# Fitting a minibinder to a QsdR family regulator

The surface this binder covers is mostly helical, with a short turn at one side and an exposed phenylalanine loop near the middle. It belongs to a QsdR family transcriptional regulator from Desulfatitalea, and our 73-residue minibinder meets it with a long loop and its second helix.

Target sequence: MKKSTTKPTPLAIALAKDKQPRATPIDVFKLARKLYLQGKHISIGELAKKLNVSRGTVYRWVGSKDLLLDEIFCSLIKPTFEQAIAATPGHGVGHVVGVHRHFMTTLLSFPALQKFIQNETNYAFRILTNTNSAVSKLIVSLTADHLRQQEAQGHLHLSAPPEELAEFFILANQGLIYSNTISGGSPAIEKACALIRMLLSGRSPSAPDPQTE

Starting binder: MDFTPEEYEKYQKEFDEAMKEGEKKAKEAIEKGEVDKTTKALAFVDTSKMSEKGLDFFHPQGLPYVSEVMKKQ

A model of the two together, with the target as the first chain:
């Protein structure tokens, strides 16, 4: 039998609510990630409201808005880095530089990142320059592992520990983000790539990469 | 990432339409001198009304296109 009225009773509302699955920490992450990718503002209060949980519960689950954003960025960074490797032929210095170029070009082209920087500029710069964040550590790890792999295969020689070189690449990435905000990006990306090529090969930035395409 | 054939066709169409509009917006912005000539159409795509599954398709679809080209080499 169908319900007898279009206006539900308080009892019917309560029974429907009692049957709904409870929200989880993953539901918070998925909703926040969707909002970020849609170019929308993330608010802990709005997440709590939409998921029918308290603000206190959301904070307990994610720690802070900063940490939640950090996890969202980690979820996007690894596939972007892996794709940059897959998209860049060759090995050695030229390959590593090409991976960096592709990675940064792709990141700076993401509509969500551009919206985040445009709409929350000061907050975005604080978040994106935090070298202690999980996303910064993930980028260092991915880069260092890639450098280590290339050296182990005989394709380049590292004059410094791979983690130290990777930390330099992160500093260059942060500078490219600032450049793109102020002046727009292609020349800044290529200048960073030229310096990275020099660091890895000991060559002048004006010298062509000798072999690795 | 698992899409049914019906979902793949749906989200491929959504992706193609979004990229077409992004290309139009990018061309207009370049002509007005608002952005550099090398600016990618991807940067102008409006994702604000995409579903979660459409966003997952959109993000890896932009990246896998380059990957598929690499596989043919």
């Amino acid at each position: 039998m169908k319900k007898s009225t279009t206006k539900p009773t308080p009892l019917a509302i309560a029974l429907a609510k009692d049957k709904q699955p409870r929200a989880t920490p993953i539901d918070v992450f998925k909703l926040a990630r969707k909002l970020y990718l849609q170019g929308k503002h993330i608010s802990i209060g709005e997440l709590a409201k939409k998921l029918n949980v308290s603000r206190g519960t959301v904070y307990r689950w994610v720690g802070s808005k900063d940490l939640l954003l950090d996890e969202i960025f980690c979820s996007l960074i690894k596939p972007t880095f892996e794709q940059a490797i897959a998209a860049t032929p060759g090995h050695g210095v030229g390959h590593v530089v090409g991976v960096h170029r592709h990675f940064m070009t792709t990141l700076l082209s993401f509509p969500a990142l551009q919206k985040f920087i445009q709409n929350e500029t000061n907050y975005a710069f604080r978040i994106l320059t935090n070298t202690n964040s999980a996303v910064s550590k993930l980028i260092v790890s991915l880069t260092a592992d890639h450098l280590r792999q290339q050296e182990a295969q005989g394709h380049l020689h590292l004059s410094a520990p791979p983690e130290e070189l990777a930390e330099f690449f992160i500093l260059a990435n942060q500078g490219l983000i600032y450049s793109n905000t102020i002046s727009g990006g292609s020349p800044a990306i290529e200048k960073a790539c030229a310096l990275i090529r020099m660091l890895l090969s000991g060559r002048s930035p004006s010298a062509p990469d000798p072999q690795t395409e | 990432m698992d899409f049914t054939p019906e979902e793949y066709e749906k989200y491929q169409k959504e992706f193609d339409e979004a990229m077409k509009e992004g290309e139009k917006k990018a061309k207009e912005a370049i002509e007005k001198g608002e952005v550099d000539k090398t600016t990618k159409a991807l940067a102008f795509v409006d994702t604000s009304k995409m579903s979660e599954k459409g966003l997952d398709f959109f993000h890896p679809q932009g990246l896998p296109y380059v990957s598929e080209v690499m596989k043919k080499q």

All the structures here are computed, and every outcome is an assessment of a modelled interface, not a measurement. Each round makes replacements in the binder and compares the result with the baseline, the best design so far.

## The binder's loop

Problem: What happens in round 1, with L to I at position 42 and A to S at position 43, both in the loop?

Solution: Computed binding drops sharply. In the baseline, L42 rests against target S109, F110 and P111, while A43 makes a backbone hydrogen bond with S109. The variant has no reliable pose. Isoleucine branches closer to the backbone and might fit poorly, but either replacement could be responsible.

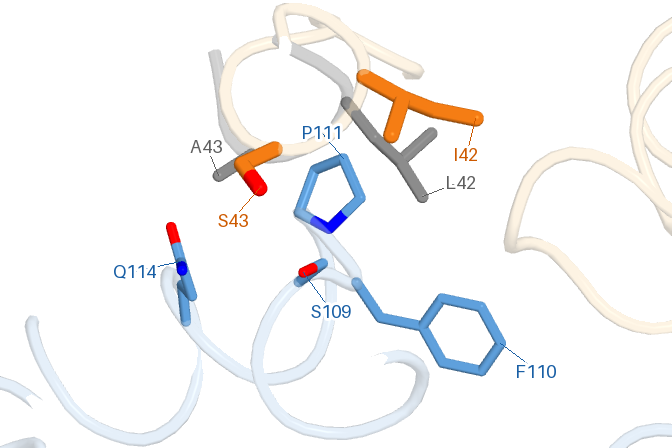
L42I and A43S overlaid on the baseline pose near target S109, F110 and P111, with old side chains gray, new ones orange and target residues blue. Throughout, dashed lines are the polar contacts of just the one model drawn; the text follows the consensus of the predictions, so the two can differ.

Problem: How does A to S at position 43 fare alongside H to F at position 59, in helix 2?

Solution: This variant is expected to be a much weaker binder. Binder H59 lies against target L76 and F110, apolar neighbours that ought to suit phenylalanine. With no trustworthy placement for the variant, the contacts cannot explain the loss.

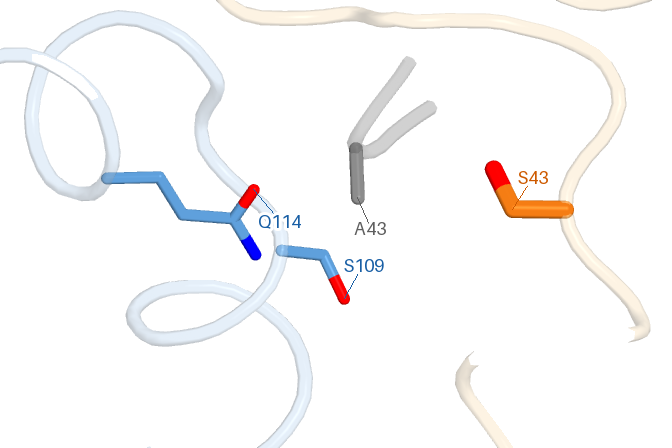
A43S overlaid on the baseline pose, beside target S109 and Q114.

Problem: What about T to S at position 47 and S to G at position 48, further along the loop?

Solution: Computed binding goes down steeply. Binder T47 hydrogen-bonds to the backbone of target L37, and binder S48 makes a backbone hydrogen bond to target K40. Both bonds remain chemically possible, yet the pose becomes uncertain, perhaps because smaller residues loosen the loop.

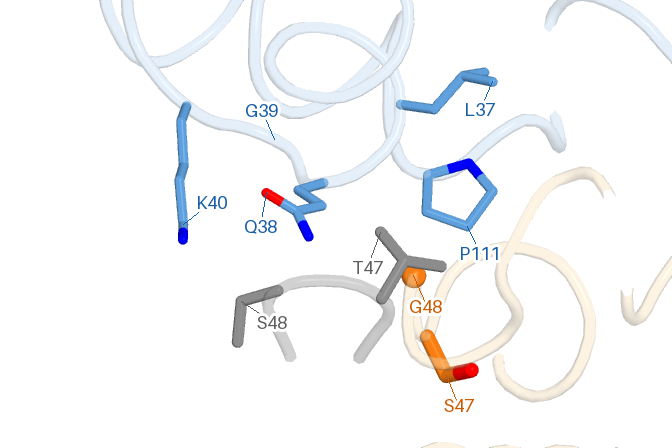
T47S and S48G overlaid on the baseline pose, along target L37 through K40.

Problem: What comes of K to L at loop position 40 with H to F at position 59?

Solution: Predicted binding is far weaker. Binder K40 leans on target T105, and H59 on L76 and F110. Both replacements make the binder greasier, but the model cannot place it convincingly.

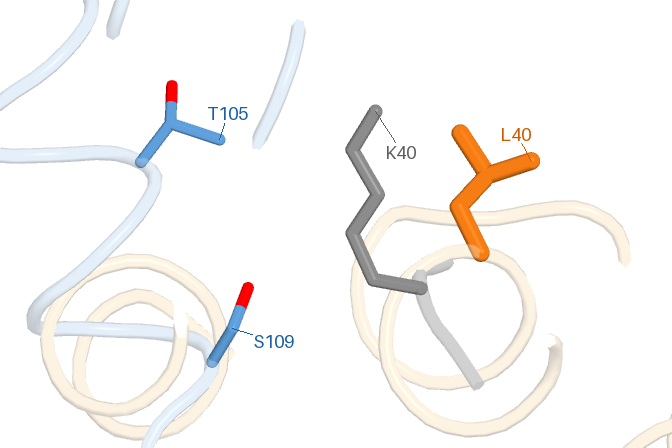
K40L overlaid on the baseline pose, near target T105 and S109.

## Helix 2 and the neighbouring loop

Problem: Round 5 puts K to E at loop position 49 and L to R at helix position 55. Which way does it go?

Solution: Computed binding falls a long way, and the pose is unresolved. Binder K49 only grazes target Q38, but L55 nestles among K34, L37 and Q38. Arginine there would bring positive charge near target K34, a plausible but untested cause.

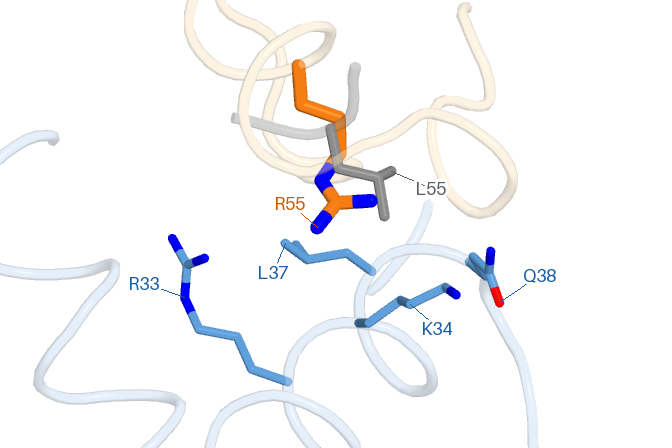
L55R overlaid on the baseline pose, among target R33, K34, L37 and Q38.

Problem: What follows from V to Y at loop position 45 and L to V at helix position 63?

Solution: A much weaker binder is expected. Binder V45 brushes target P111, and L63 rests on Q83. Tyrosine adds bulk while valine shortens the reach, and without a dependable pose we cannot tell which matters.

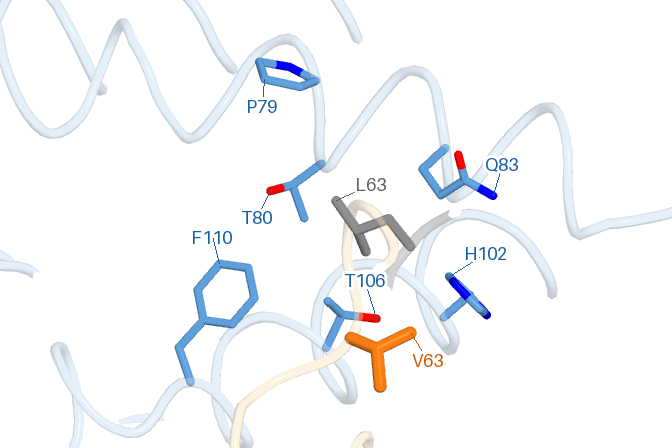
L63V overlaid on the baseline pose, near target P79, T80 and Q83.

Problem: How does K to L at position 40 do with P to K at position 64, in helix 2?

Solution: Computed binding goes down. The binder gives up the lysine that meets target T105, while P64 has no consistent contact to lose. Removing proline often helps a helix, but this variant's placement stays doubtful.

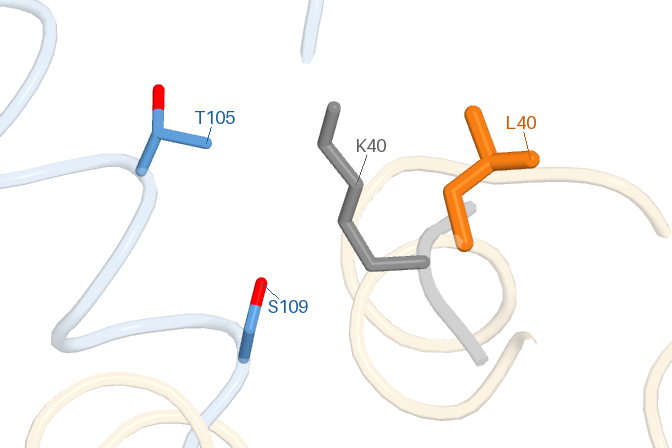
K40L overlaid on the baseline pose, beside target T105 and S109.

Problem: What if we make L to H at position 42 and M to L at position 70, late in helix 2?

Solution: Predicted binding suffers badly, with no settled pose. Binder M70 touches target A87, and L42 covers the patch around F110. Polar histidine may suit that patch less well, though its effect is not isolated.

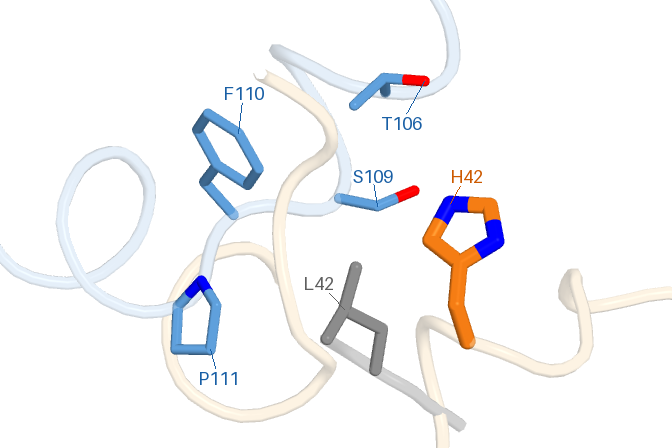
L42H overlaid on the baseline pose, against target S109, F110 and P111.

Problem: Where do S to G at position 48 and L to I at position 63 take us?

Solution: They take computed binding far down. Binder S48 bonds to target K40, and L63 meets Q83. Glycine adds flexibility and isoleucine is less comfortable in helices, but the uncertain pose leaves both explanations speculative.

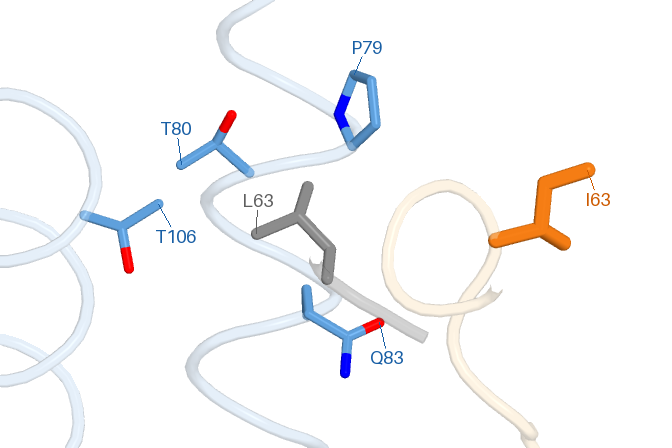
L63I overlaid on the baseline pose, near target P79, T80 and Q83.

Problem: What do S to A at position 67 and M to V at position 70 do to helix 2?

Solution: The result is expected to be a far weaker binder, and it cannot be placed reliably. Binder S67 has no lasting contact, while M70 reaches target A87. Valine may be too short to do the same.

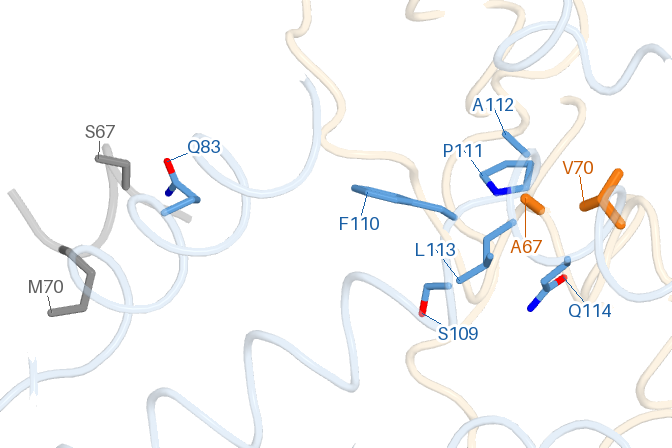
S67A and M70V overlaid on the baseline pose, with target Q83 and S109 through Q114.

Problem: Next come E to Q at position 52 and L to F at position 63, both in helix 2. What is the effect?

Solution: Computed binding declines heavily. Binder E52 skirts target K30 and K34, so glutamine could forfeit some charge attraction, while phenylalanine might crowd target Q83. No credible pose emerges to check either idea.

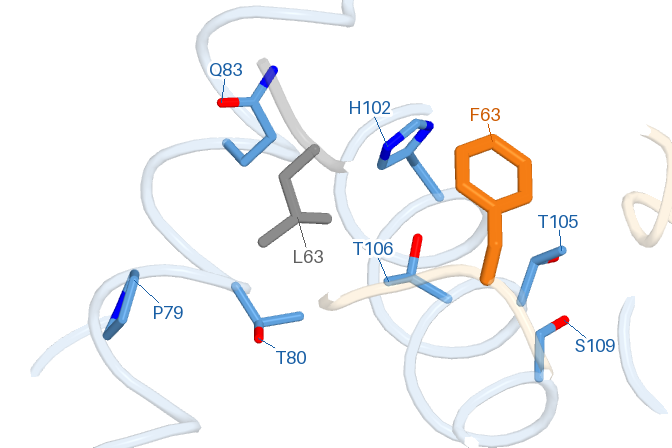
L63F overlaid on the baseline pose, near target T80, Q83 and T106.

Problem: And S to K at position 48 with L to H at position 63?

Solution: Predicted binding is much weaker, and the pose is again unclear. The binder gains a positive charge where it bonds to target K40 and loses its apolar contact residue at Q83. Smaller, larger and polar substitutes for L63 have now all fared poorly, though never alone.

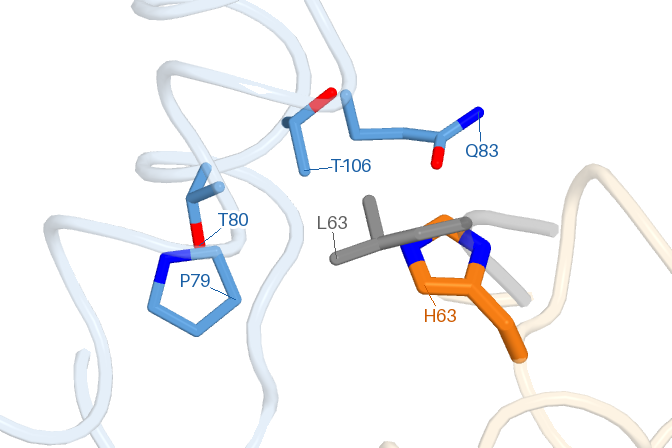
L63H overlaid on the baseline pose, beside target P79, T80 and Q83.

## Around target S109 and F110

Problem: What does round 13 bring, with A to S at position 43 and P to E at position 60, in helix 2?

Solution: Computed binding goes up greatly, and this becomes the baseline. Binder S43 keeps the backbone bond to target S109, with less packing there. Neither P60 nor E60 holds a steady contact, but the binder shifts: its F58 now meets target F110, and its L63 gains T80 and F110. Losing proline may let the helix seat better, although the pair is not separated here.

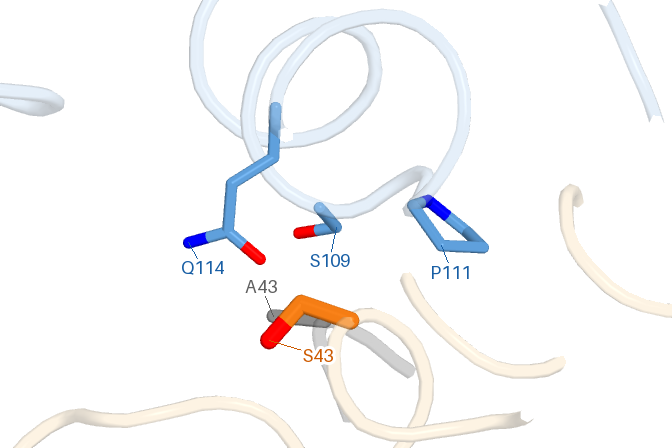
A43S beside target S109, P111 and Q114.

Problem: On this baseline, what happens with H to F at position 59 and P to K at position 64?

Solution: This design is expected to be a stronger binder, and both replacements carry forward. Binder F59 keeps histidine's contacts with target L76 and F110 and adds P79, an apolar setting that suits its ring. K64, like the proline, only skims Q83 but may steady the helix. Both replacements appeared in earlier losses, so their value seems to depend on context.

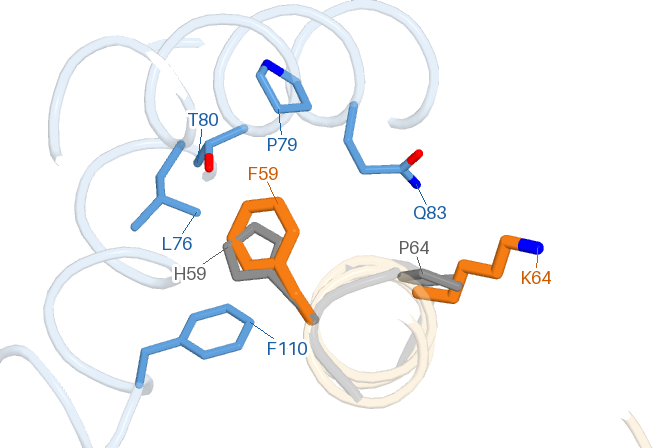
H59F and P64K near target L76, P79, Q83 and F110.

## The rim of the interface

Problem: What about V to I at position 45 and E to Y at position 52?

Solution: Computed binding goes down, so the baseline stands. Binder I45 grazes target P111 just as valine does. Y52 turns glutamate's light touch on target K30 and K34 into packing and hydrogen-bonds to R33, but binder S43 loses the packing on S109 that it has in the current baseline. That loss, or removing an acid beside a basic patch, may outweigh the new contacts.

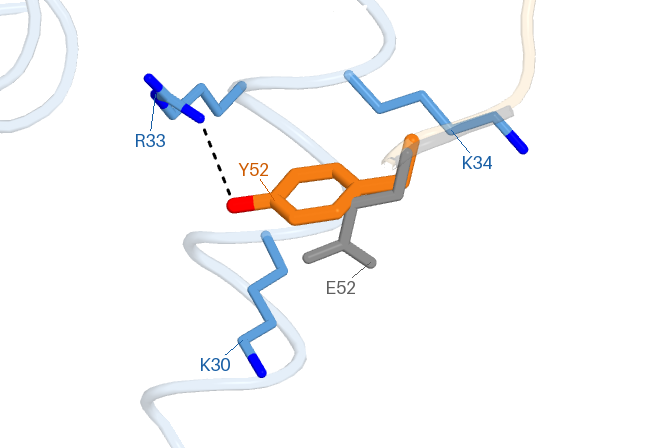
E52Y beside target K30, R33 and K34.

Problem: How do D to S at loop position 36 and S to A at position 43 compare?

Solution: Computed binding holds about level, and neither is kept. Binder position 36 trades a faint contact with target S186 for one with G184. A43 bonds to and rests on S109 as serine does, which suggests that round 13 owes more to its replacement at position 60.

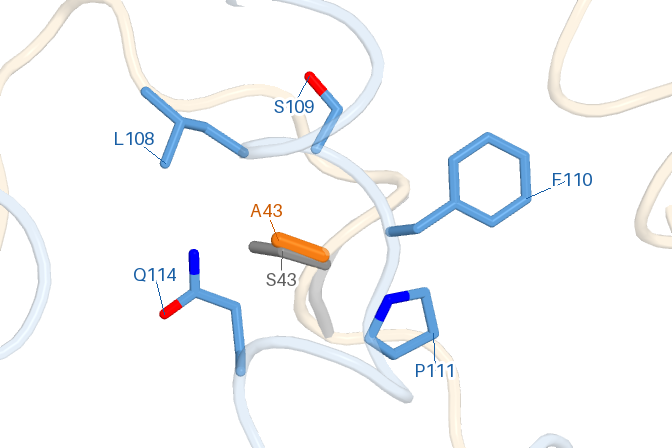
S43A alongside target S109, P111 and Q114.

Problem: What results from K to Y at position 40 and S to Q at position 43?

Solution: Predicted binding is essentially unchanged, and the baseline stays. Binder Y40 leans on target S109, as the lysine now does. Q43 preserves the backbone bond and packing at S109 and also reaches Q114, with no evident benefit.

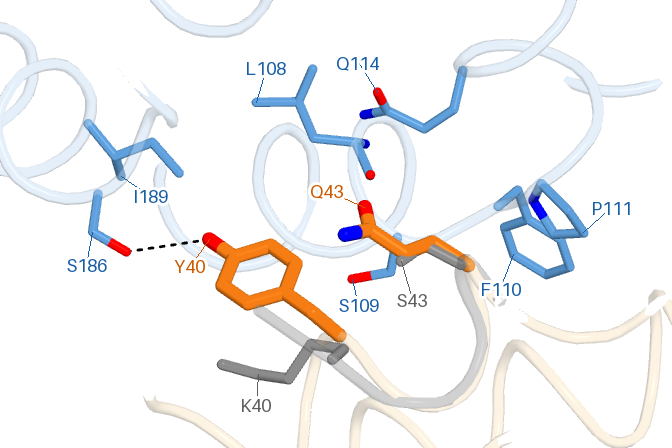
K40Y and S43Q near target S109, F110 and Q114.

## The whole interface

The best design comes from round 14 and carries A to S at position 43, H to F at position 59, P to E at position 60 and P to K at position 64. It is expected to be a far stronger binder than the start, with a confidently modelled interface.

Final binder: MDFTPEEYEKYQKEFDEAMKEGEKKAKEAIEKGEVDKTTKALSFVDTSKMSEKGLDFFFEQGLKYVSEVMKKQ

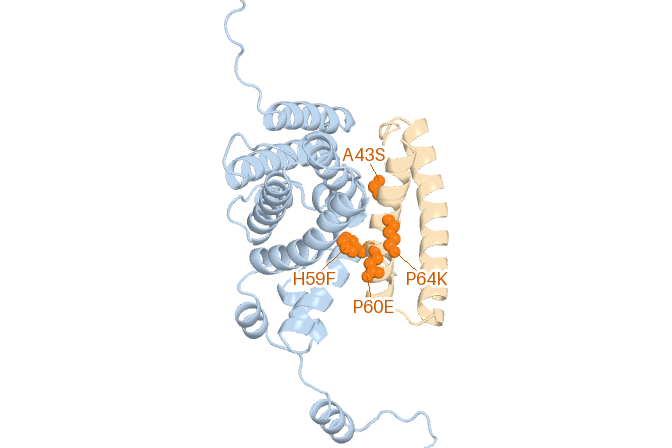
The final complex, with the target pale blue, the binder pale orange and side chains that differ from the start as orange spheres.

The predictions favor apolar side chains around target F110, supplied by binder L42, F58, F59 and L63. They also favor a loop held by backbone hydrogen bonds: binder position 43 to target S109, T47 to L37, S48 to target K40, and M50 to Q38. Position 43 appears to accept alanine, serine or glutamine, as suits a backbone contact.

At one end of helix 2, binder L55 lies against target L37, and acidic D56 forms a salt bridge with R33. At the other, binder V66 meets target T106, the hydroxyl of S67 bonds to Q83 and H102, and long, flexible M70 covers R101, H102 and T105.

The modelled results argue for avoiding proline at binder positions 60 and 64, and for caution in changing L42, S48, L63 or M70, or removing the acid at 52. These are leads only, since every replacement came with a partner and most losses arose on a starting design whose pose was easily upset.